# Antibody variants against a Streptomyces DUF7683 domain-containing protein

The target is a DUF7683 domain-containing protein from Streptomyces: MKYVVVSYDKVSEAVEEETDVSSVGAERLAELIGVPVERLVDAYPLEERHRAALSAWAGLTFAADVYDYFLEVEAD

The starting antibody Fv, numbered sequentially along each chain: VH: EVQLVQSGAEVKKPGESLKISCKGSGYTFTDNAIGWVRQMPGKGLEWMGMIRVSDLETYYSEKFKVQVTISADKSISTAYLQWSSLKASDTAMYYCARINLYDYPLTAYWGQGTLVTVSS VL: DIVMTQTPLSLSVTPGQPASISCRSSQSLEPSNGGHNLHWYLQKPGQSPQLLIYELSNRFSGVPDRFSGSGSGTDFTLKISRVEAEDVGVYYCMQLDRFHATFGQGTKVEIK

Folding the sequences together gives this model.
Amino acid sequence: MKYVVVSYDKVSEAVEEETDVSSVGAERLAELIGVPVERLVDAYPLEERHRAALSAWAGLTFAADVYDYFLEVEAD
Amino acid sequence: EVQLVQSGAEVKKPGESLKISCKGSGYTFTDNAIGWVRQMPGKGLEWMGMIRVSDLETYYSEKFKVQVTISADKSISTAYLQWSSLKASDTAMYYCARINLYDYPLTAYWGQGTLVTVSS
Amino acid sequence: DIVMTQTPLSLSVTPGQPASISCRSSQSLEPSNGGHNLHWYLQKPGQSPQLLIYELSNRFSGVPDRFSGSGSGTDFTLKISRVEAEDVGVYYCMQLDRFHATFGQGTKVEIK
């Protein structure tokens, strides 16, 4: 499983950027989202509390007034 | 217990405005979205759009984008569907549904429906 | 928008016989990890829609095991192994992605 933060332009809905966050760990990401790790398989919107944690853990920068951000899961 | 309670049936004339409501309880309203669904008499379900309550961002289907306004008031855990000028073709049953953004099942909880009748 | 197409639109079934409803999407619903945005609902006469199957094949709480969902890519199927009188109503497939949802047209199931 590969975990990616994906940004979507709020106007066009097109993907702008993808950032691999798999190094954070599946269990930490699942706890952050609030699902069991075996169910962490969808696209989850990242709200302010989620973005703050990911900034601290993985150094991501967010422009939430321009983009919608999701945690997405990719199969290997 | 999760509940979505919608405002009562409406009988309106063409050209009038209308705002119907959907009040959520038994869950954290701001961690979820509310979707709106239209069902015209004898017809199927049509997705109208949704509001992500945490940031009040709205997403409309193309068909409804300029026809209705979706909004919410976090302080009273209530979402709204609004028309500025009703048409006879707006006669339908309208459902709200809770969208659980972070766990399944996504749309298990629905309001009871609000019947809107628009006739001369 | 993703278009969801159901077939048949109407189904008349002898009690105890199987039924099968097809749903086809205009685009693949499979995300890269094999997760699925496909759900099934039943609207019984005079009632709000009720969830039957979520994320392709998971039965919602209280849904009998005679209901099963399957499929991949653009082709999806709901099966009822033995139709009972309480199964009468209109069945809908729905996709829900990050921003948008769409329903199929509905399949009316009746007992003959």

All structures and effects on binding are computed predictions, and none has been measured.

## Heavy aspartate 31 to isoleucine and glutamate 57 to aspartate

Q: What happens when one acid becomes hydrophobic and another is shortened?

A: The variant scores below the starting design, which remains the running best. Heavy Asp31 sits near the like charge of target Glu47, while heavy Glu57 forms a salt bridge with target Lys10. A shorter acid might miss that lysine, but the variant's placement is uncertain, and neither edit can be blamed alone.

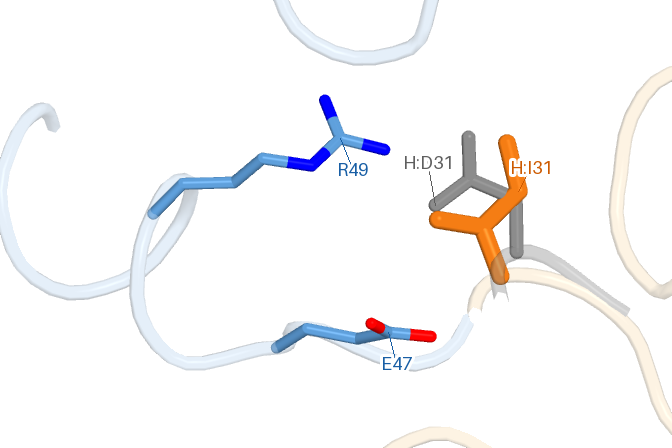
Heavy aspartate 31 to isoleucine, overlaid on the earlier pose, with the old side chain gray, the new one orange, and target Glu47 and Arg49 blue. Throughout, dashed lines are the polar contacts of just the one model drawn; the text follows the consensus of the predictions, so the two can differ.

## Light asparagine 33 to tyrosine

Q: How does an aromatic ring fare in CDR-L1?

A: It is predicted to be tolerated, leaving the running best unchanged. Light Asn33 hydrogen-bonds to the backbone of target Val41 and rests against Val41 and Val73. Tyrosine keeps only the Val41 packing, and neighboring light Ser32 loses its contacts with target Val73, Glu74 and Ala75. This edge of the interface seems to contribute little.

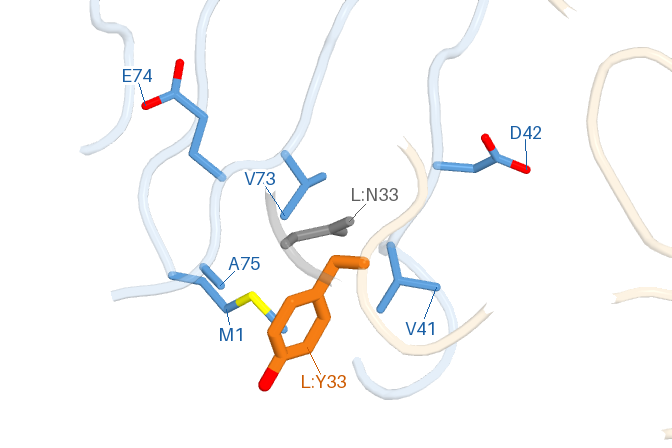
Light asparagine 33 to tyrosine, with target Val41, Val73, Glu74 and Ala75.

## Heavy tyrosine 102 to isoleucine and light phenylalanine 99 to methionine

Q: What if CDR-H3 and CDR-L3 each trade a ring for a nonaromatic side chain?

A: The pair is predicted to be damaging and is dropped. Heavy Tyr102 lies against target Ile33, Tyr44, Pro45, Glu47 and His50, hydrogen-bonding to Glu47 and the Pro45 backbone. Light Phe99 covers target Tyr8, Glu13, Asp68 and Phe70. Flat rings may suit both patches, although no reliable complex emerges and the edits cannot be separated.

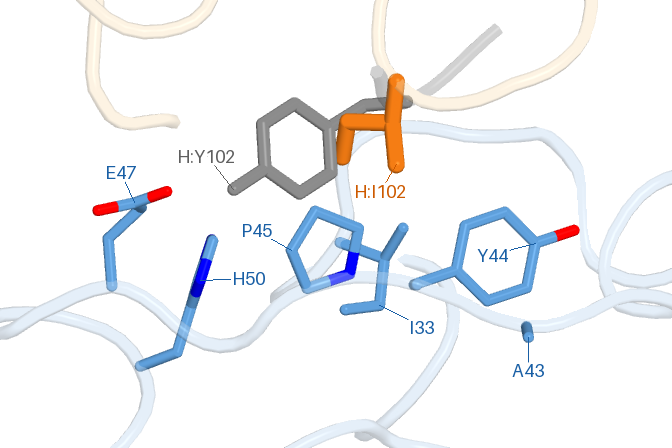
Heavy tyrosine 102 to isoleucine, with target Ile33, Tyr44, Pro45, Glu47 and His50.

## Heavy serine 54 to glycine

Q: What follows from removing this small CDR-H2 side chain?

A: Glycine scores below the running best, so serine stays. Heavy Ser54 hydrogen-bonds to target Glu47. Glycine has no hydroxyl and makes a loop more flexible. Either could matter, and the model is too uncertain to say which.

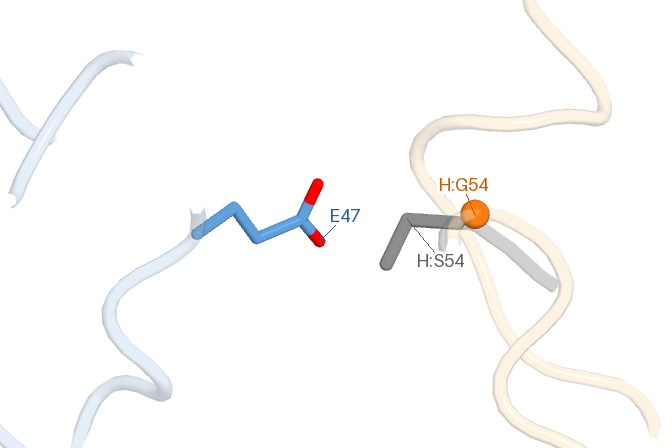
Heavy serine 54 to glycine, overlaid on the earlier pose beside target Glu47.

## Heavy aspartate 103 to leucine

Q: How does a nonpolar residue of similar shape compare with this CDR-H3 acid?

A: Leucine is predicted to be damaging and is not kept. Heavy Asp103 forms a salt bridge with target Arg39, which leucine cannot do. That loss is a plausible cause, though the variant's own contacts are unresolved.

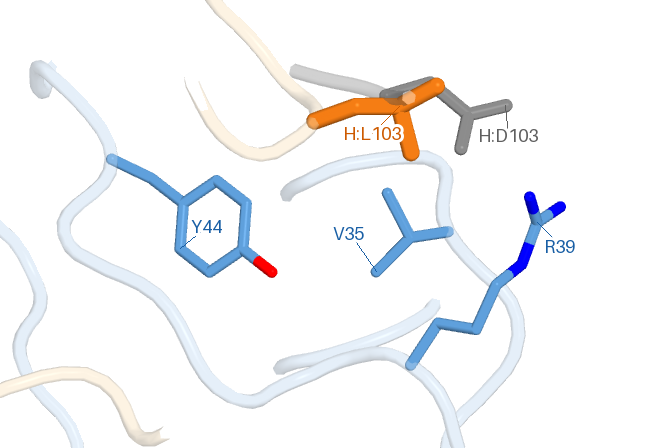
Heavy aspartate 103 to leucine, overlaid on the earlier pose near target Val35, Arg39 and Tyr44.

## Heavy tyrosine 102 to aspartate

Q: What does a short acid do in place of this CDR-H3 ring?

A: It scores below the running best, and tyrosine remains. The model cannot settle on a placement. Aspartate presumably gives up the ring's packing around target Tyr44 and Pro45 while bringing negative charge toward Glu47.

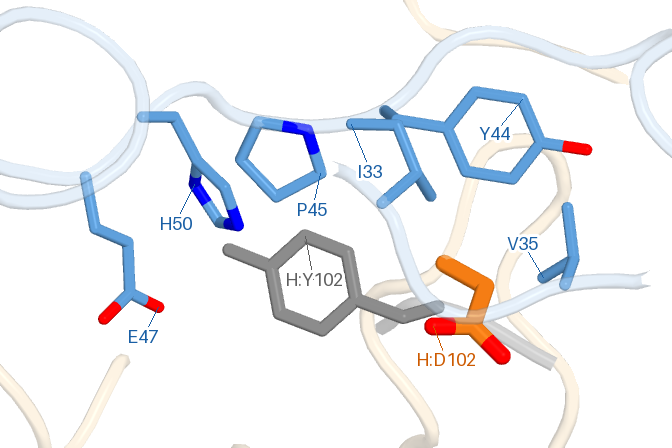
Heavy tyrosine 102 to aspartate, overlaid on the earlier pose near target Tyr44, Pro45, Glu47 and His50.

## Heavy tyrosine 104 to asparagine

Q: And a small amide farther along the same loop?

A: This edit is predicted to be damaging and is set aside. Heavy Tyr104 both leans on target Asp42 and hydrogen-bonds to it. Asparagine can donate hydrogen bonds but may be too short here, an inference without a dependable structure to confirm it.

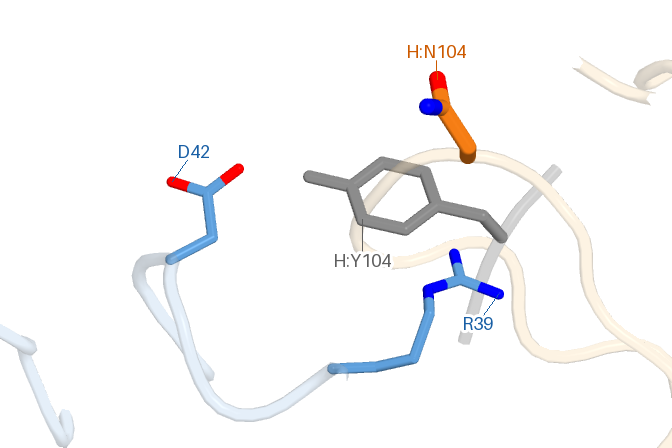
Heavy tyrosine 104 to asparagine, with target Arg39 and Asp42.

## Heavy leucine 101 to phenylalanine

Q: What happens when a branched hydrophobic residue in CDR-H3 becomes aromatic?

A: The variant scores far above the running best and takes its place. Both side chains lie against target Pro45, so no new partner explains the gain. Aromatic faces often stack well on proline rings, and heavy Phe101 may simply fit better.

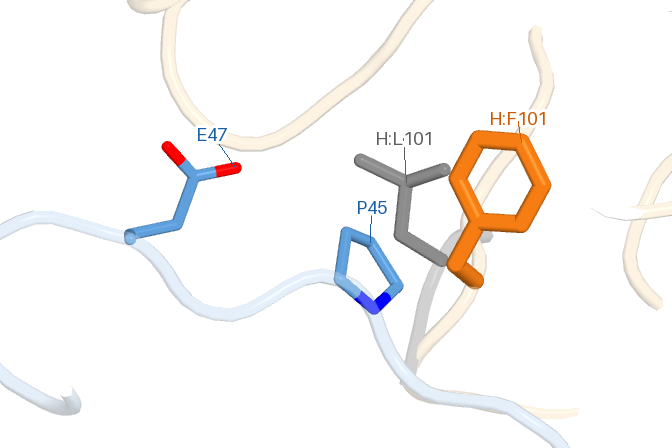
Heavy leucine 101 to phenylalanine, with target Pro45 and Glu47.

## Light glutamate 55 to asparagine

Q: With heavy Phe101 in place, what does neutralizing this CDR-L2 acid do?

A: The variant scores about level with the running best and is not adopted. Light Glu55 lies near the negative charge of target Asp42, which asparagine only grazes. Any repulsion relieved appears to be minor.

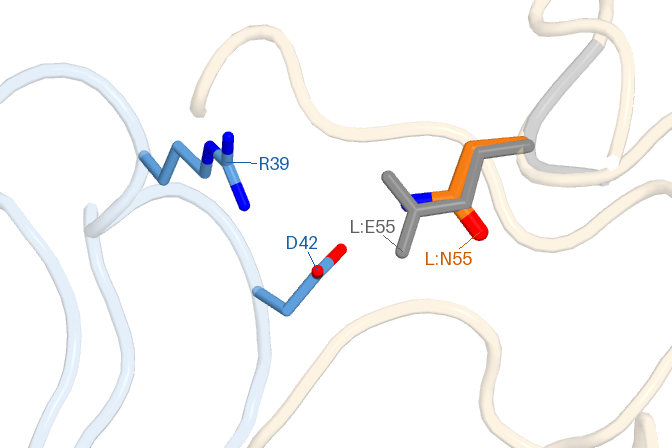
Light glutamate 55 to asparagine, with target Arg39 and Asp42.

## Light asparagine 37 to arginine

Q: What about adding a positive charge to CDR-L1?

A: Arginine is predicted to be tolerated, and the running best stands. Light Asn37 makes only glancing contact with target Asp42. Arginine could in principle pair with that acid, but it finds no lasting partner on the target, which may explain the unchanged outcome.

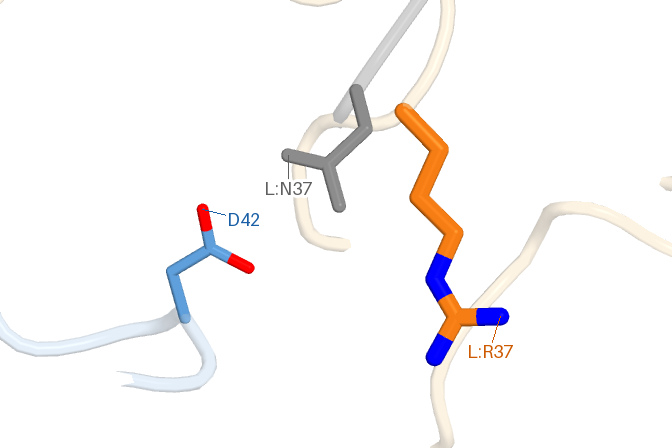
Light asparagine 37 to arginine, with target Asp42.

## Heavy arginine 52 to serine

Q: How does CDR-H2 respond when a long, basic residue becomes small and neutral?

A: The edit is predicted to be severely damaging, so arginine stays. Heavy Arg52 forms a salt bridge with target Asp68, despite the like charge of target Lys10 nearby. The serine variant cannot be placed reliably. The bridge probably outweighs the repulsion.

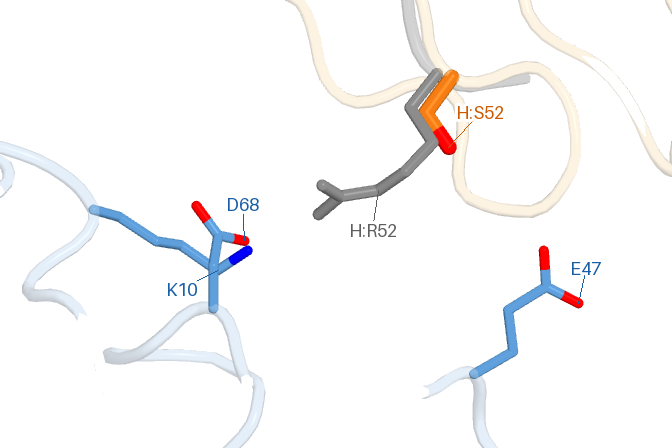
Heavy arginine 52 to serine, with target Lys10, Glu47 and Asp68.

## Light histidine 100 to phenylalanine

Q: What comes of exchanging one ring for another in CDR-L3?

A: Phenylalanine scores far below the running best and is discarded. Light His100 nestles against target Glu13 and hydrogen-bonds to it, whereas phenylalanine hardly meets it. The carboxylate seems to favor a ring that can donate a hydrogen bond.

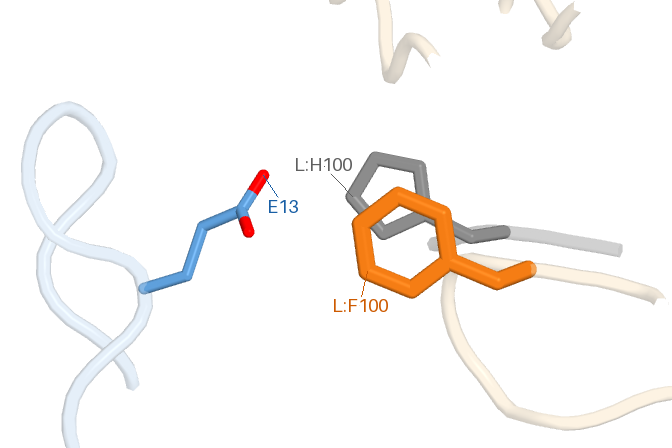
Light histidine 100 to phenylalanine, with target Glu13.

## Heavy tyrosine 59 to phenylalanine and leucine 106 to glutamine

Q: What if CDR-H2 sheds a hydroxyl while CDR-H3 takes on an amide?

A: Together the edits are predicted to be advantageous, and both enter the running best. Heavy Tyr59 hydrogen-bonds to target Asp68, while phenylalanine only brushes Asp68 and Glu13. Heavy position 106 has no consistent target contact before or after. The contacts do not explain the gain, and neither edit can take sole credit.

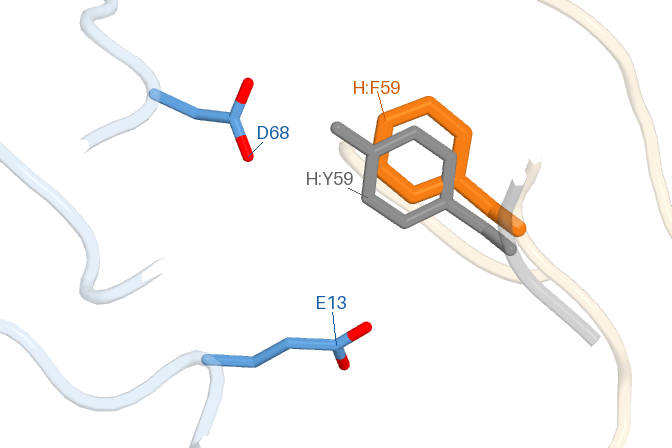
Heavy tyrosine 59 to phenylalanine, with target Glu13 and Asp68.

## Heavy serine 54 to histidine and light arginine 98 to tryptophan

Q: How do new rings in CDR-H2 and CDR-L3 fare together?

A: This variant scores far below the running best, and neither edit is kept. Heavy Ser54 touches and hydrogen-bonds to target Glu47. Light Arg98 lies along target Tyr8, Ala43 and Phe70, hydrogen-bonds to Tyr8 and forms a salt bridge with Glu72. Crowding at either site or the lost charge could be responsible, but the new arrangement is uncertain.

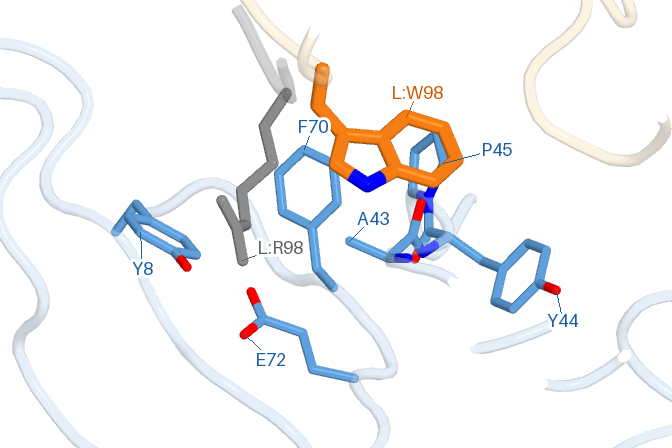
Light arginine 98 to tryptophan, overlaid on the earlier pose near target Tyr8, Ala43, Phe70 and Glu72.

## Heavy tyrosine 102 to aspartate, in a new background

Q: How does this edit behave alongside heavy Phe59, Phe101 and Gln106?

A: It is predicted to be severely damaging, and tyrosine again stays. Heavy Tyr102 still contacts target Ile33, Tyr44, Pro45 and His50 and retains its hydrogen bonds. Aspartate yields no trustworthy complex, suggesting that neighboring heavy Phe101 cannot make up for the lost ring.

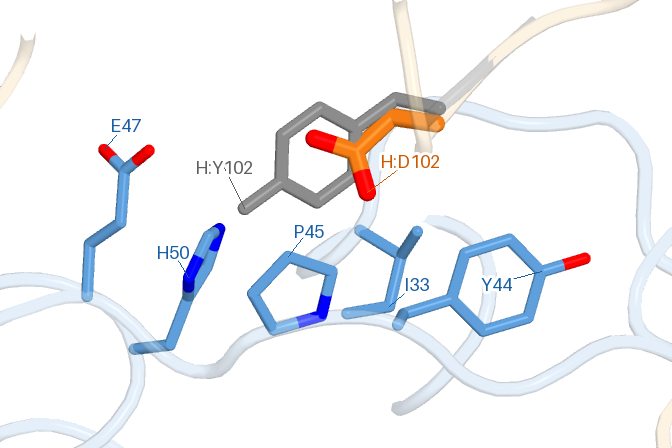
Heavy tyrosine 102 to aspartate, overlaid on the earlier pose near target Ile33, Tyr44, Pro45, Glu47 and His50.

## Heavy phenylalanine 59 to asparagine

Q: What happens when this CDR-H2 ring becomes a small polar group?

A: Asparagine scores about the same as the running best, which keeps phenylalanine. Marginal contacts with target Glu13 and Asp68 give way to a hydrogen bond with Glu13. Elsewhere, heavy Asp31 gains a salt bridge with target Arg49, and heavy Arg52 settles against target Pro45. Added contacts need not improve a prediction, and a ring appears optional here.

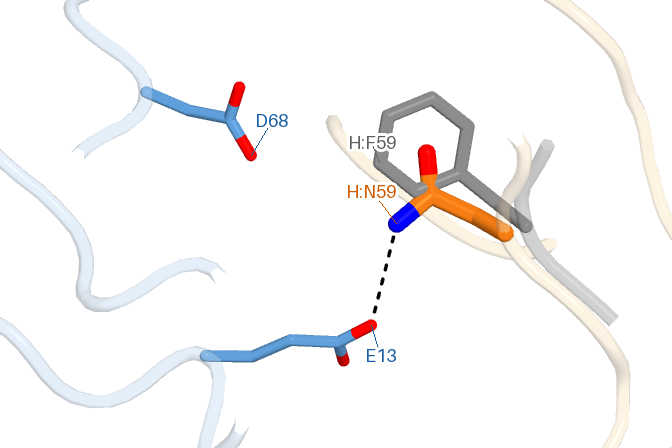
Heavy phenylalanine 59 to asparagine, with target Glu13 and Asp68.

## Heavy aspartate 55 to glutamate

Q: What does lengthening this CDR-H2 acid by one methylene do?

A: The edit is predicted to be highly advantageous and joins the running best. Heavy Asp55 sits near the like charge of target Asp68. Glutamate instead forms a salt bridge with target Arg51 and a hydrogen bond to the Glu48 backbone, so its reach probably turns repulsion into attraction. Meanwhile, heavy Asp31 pairs with target Arg49, heavy Phe59 presses against target Asp68, and heavy Arg52 is no longer close to target Lys10.

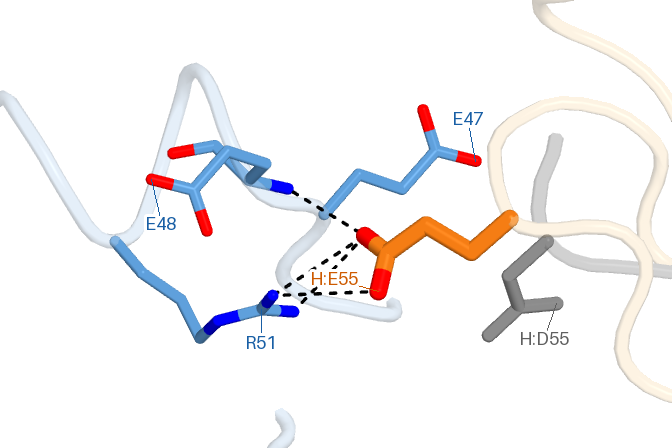
Heavy aspartate 55 to glutamate, with target Glu47, Glu48 and Arg51.

## What this target wants from a binder

The overall best carries heavy Glu55, Phe59, Phe101 and Gln106, scores far above the start, and has a confidently predicted interface: VH: EVQLVQSGAEVKKPGESLKISCKGSGYTFTDNAIGWVRQMPGKGLEWMGMIRVSELETFYSEKFKVQVTISADKSISTAYLQWSSLKASDTAMYYCARINFYDYPQTAYWGQGTLVTVSS VL: DIVMTQTPLSLSVTPGQPASISCRSSQSLEPSNGGHNLHWYLQKPGQSPQLLIYELSNRFSGVPDRFSGSGSGTDFTLKISRVEAEDVGVYYCMQLDRFHATFGQGTKVEIK

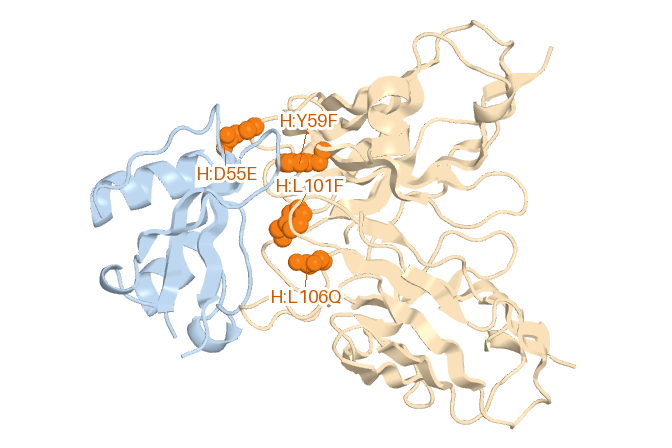
The whole final complex, with the target pale blue, the binder pale orange, and side chains that differ from the start as orange spheres.

The predictions favor aromatic residues in CDR-H3 along the target loop from Asp42 to Pro45. Heavy Phe101 meets target Pro45, heavy Tyr102 covers target Tyr44, Pro45 and His50 while hydrogen-bonding to the Pro45 backbone, and heavy Tyr104 hydrogen-bonds to target Asp42.

Around these rings, they favor polar groups of matching charge and reach: heavy Arg52 for target Asp68, the longer acid heavy Glu55 for target Arg51, heavy Ser54 for target Glu47, and light His100 for target Glu13. Heavy Asp103 is preferred to leucine, although its salt bridge is absent from the final model. Light Arg98 and Phe99 against target Tyr8 and Phe70, and heavy Glu57 opposite target Lys10, also look worth keeping, though each is changed only in paired edits.

Light positions 33, 37 and 55 and heavy position 59 appear more forgiving. The predictions argue against shrinking the CDR-H3 tyrosines, removing heavy Arg52, or taking hydrogen-bond donors away from heavy position 54 and light position 100.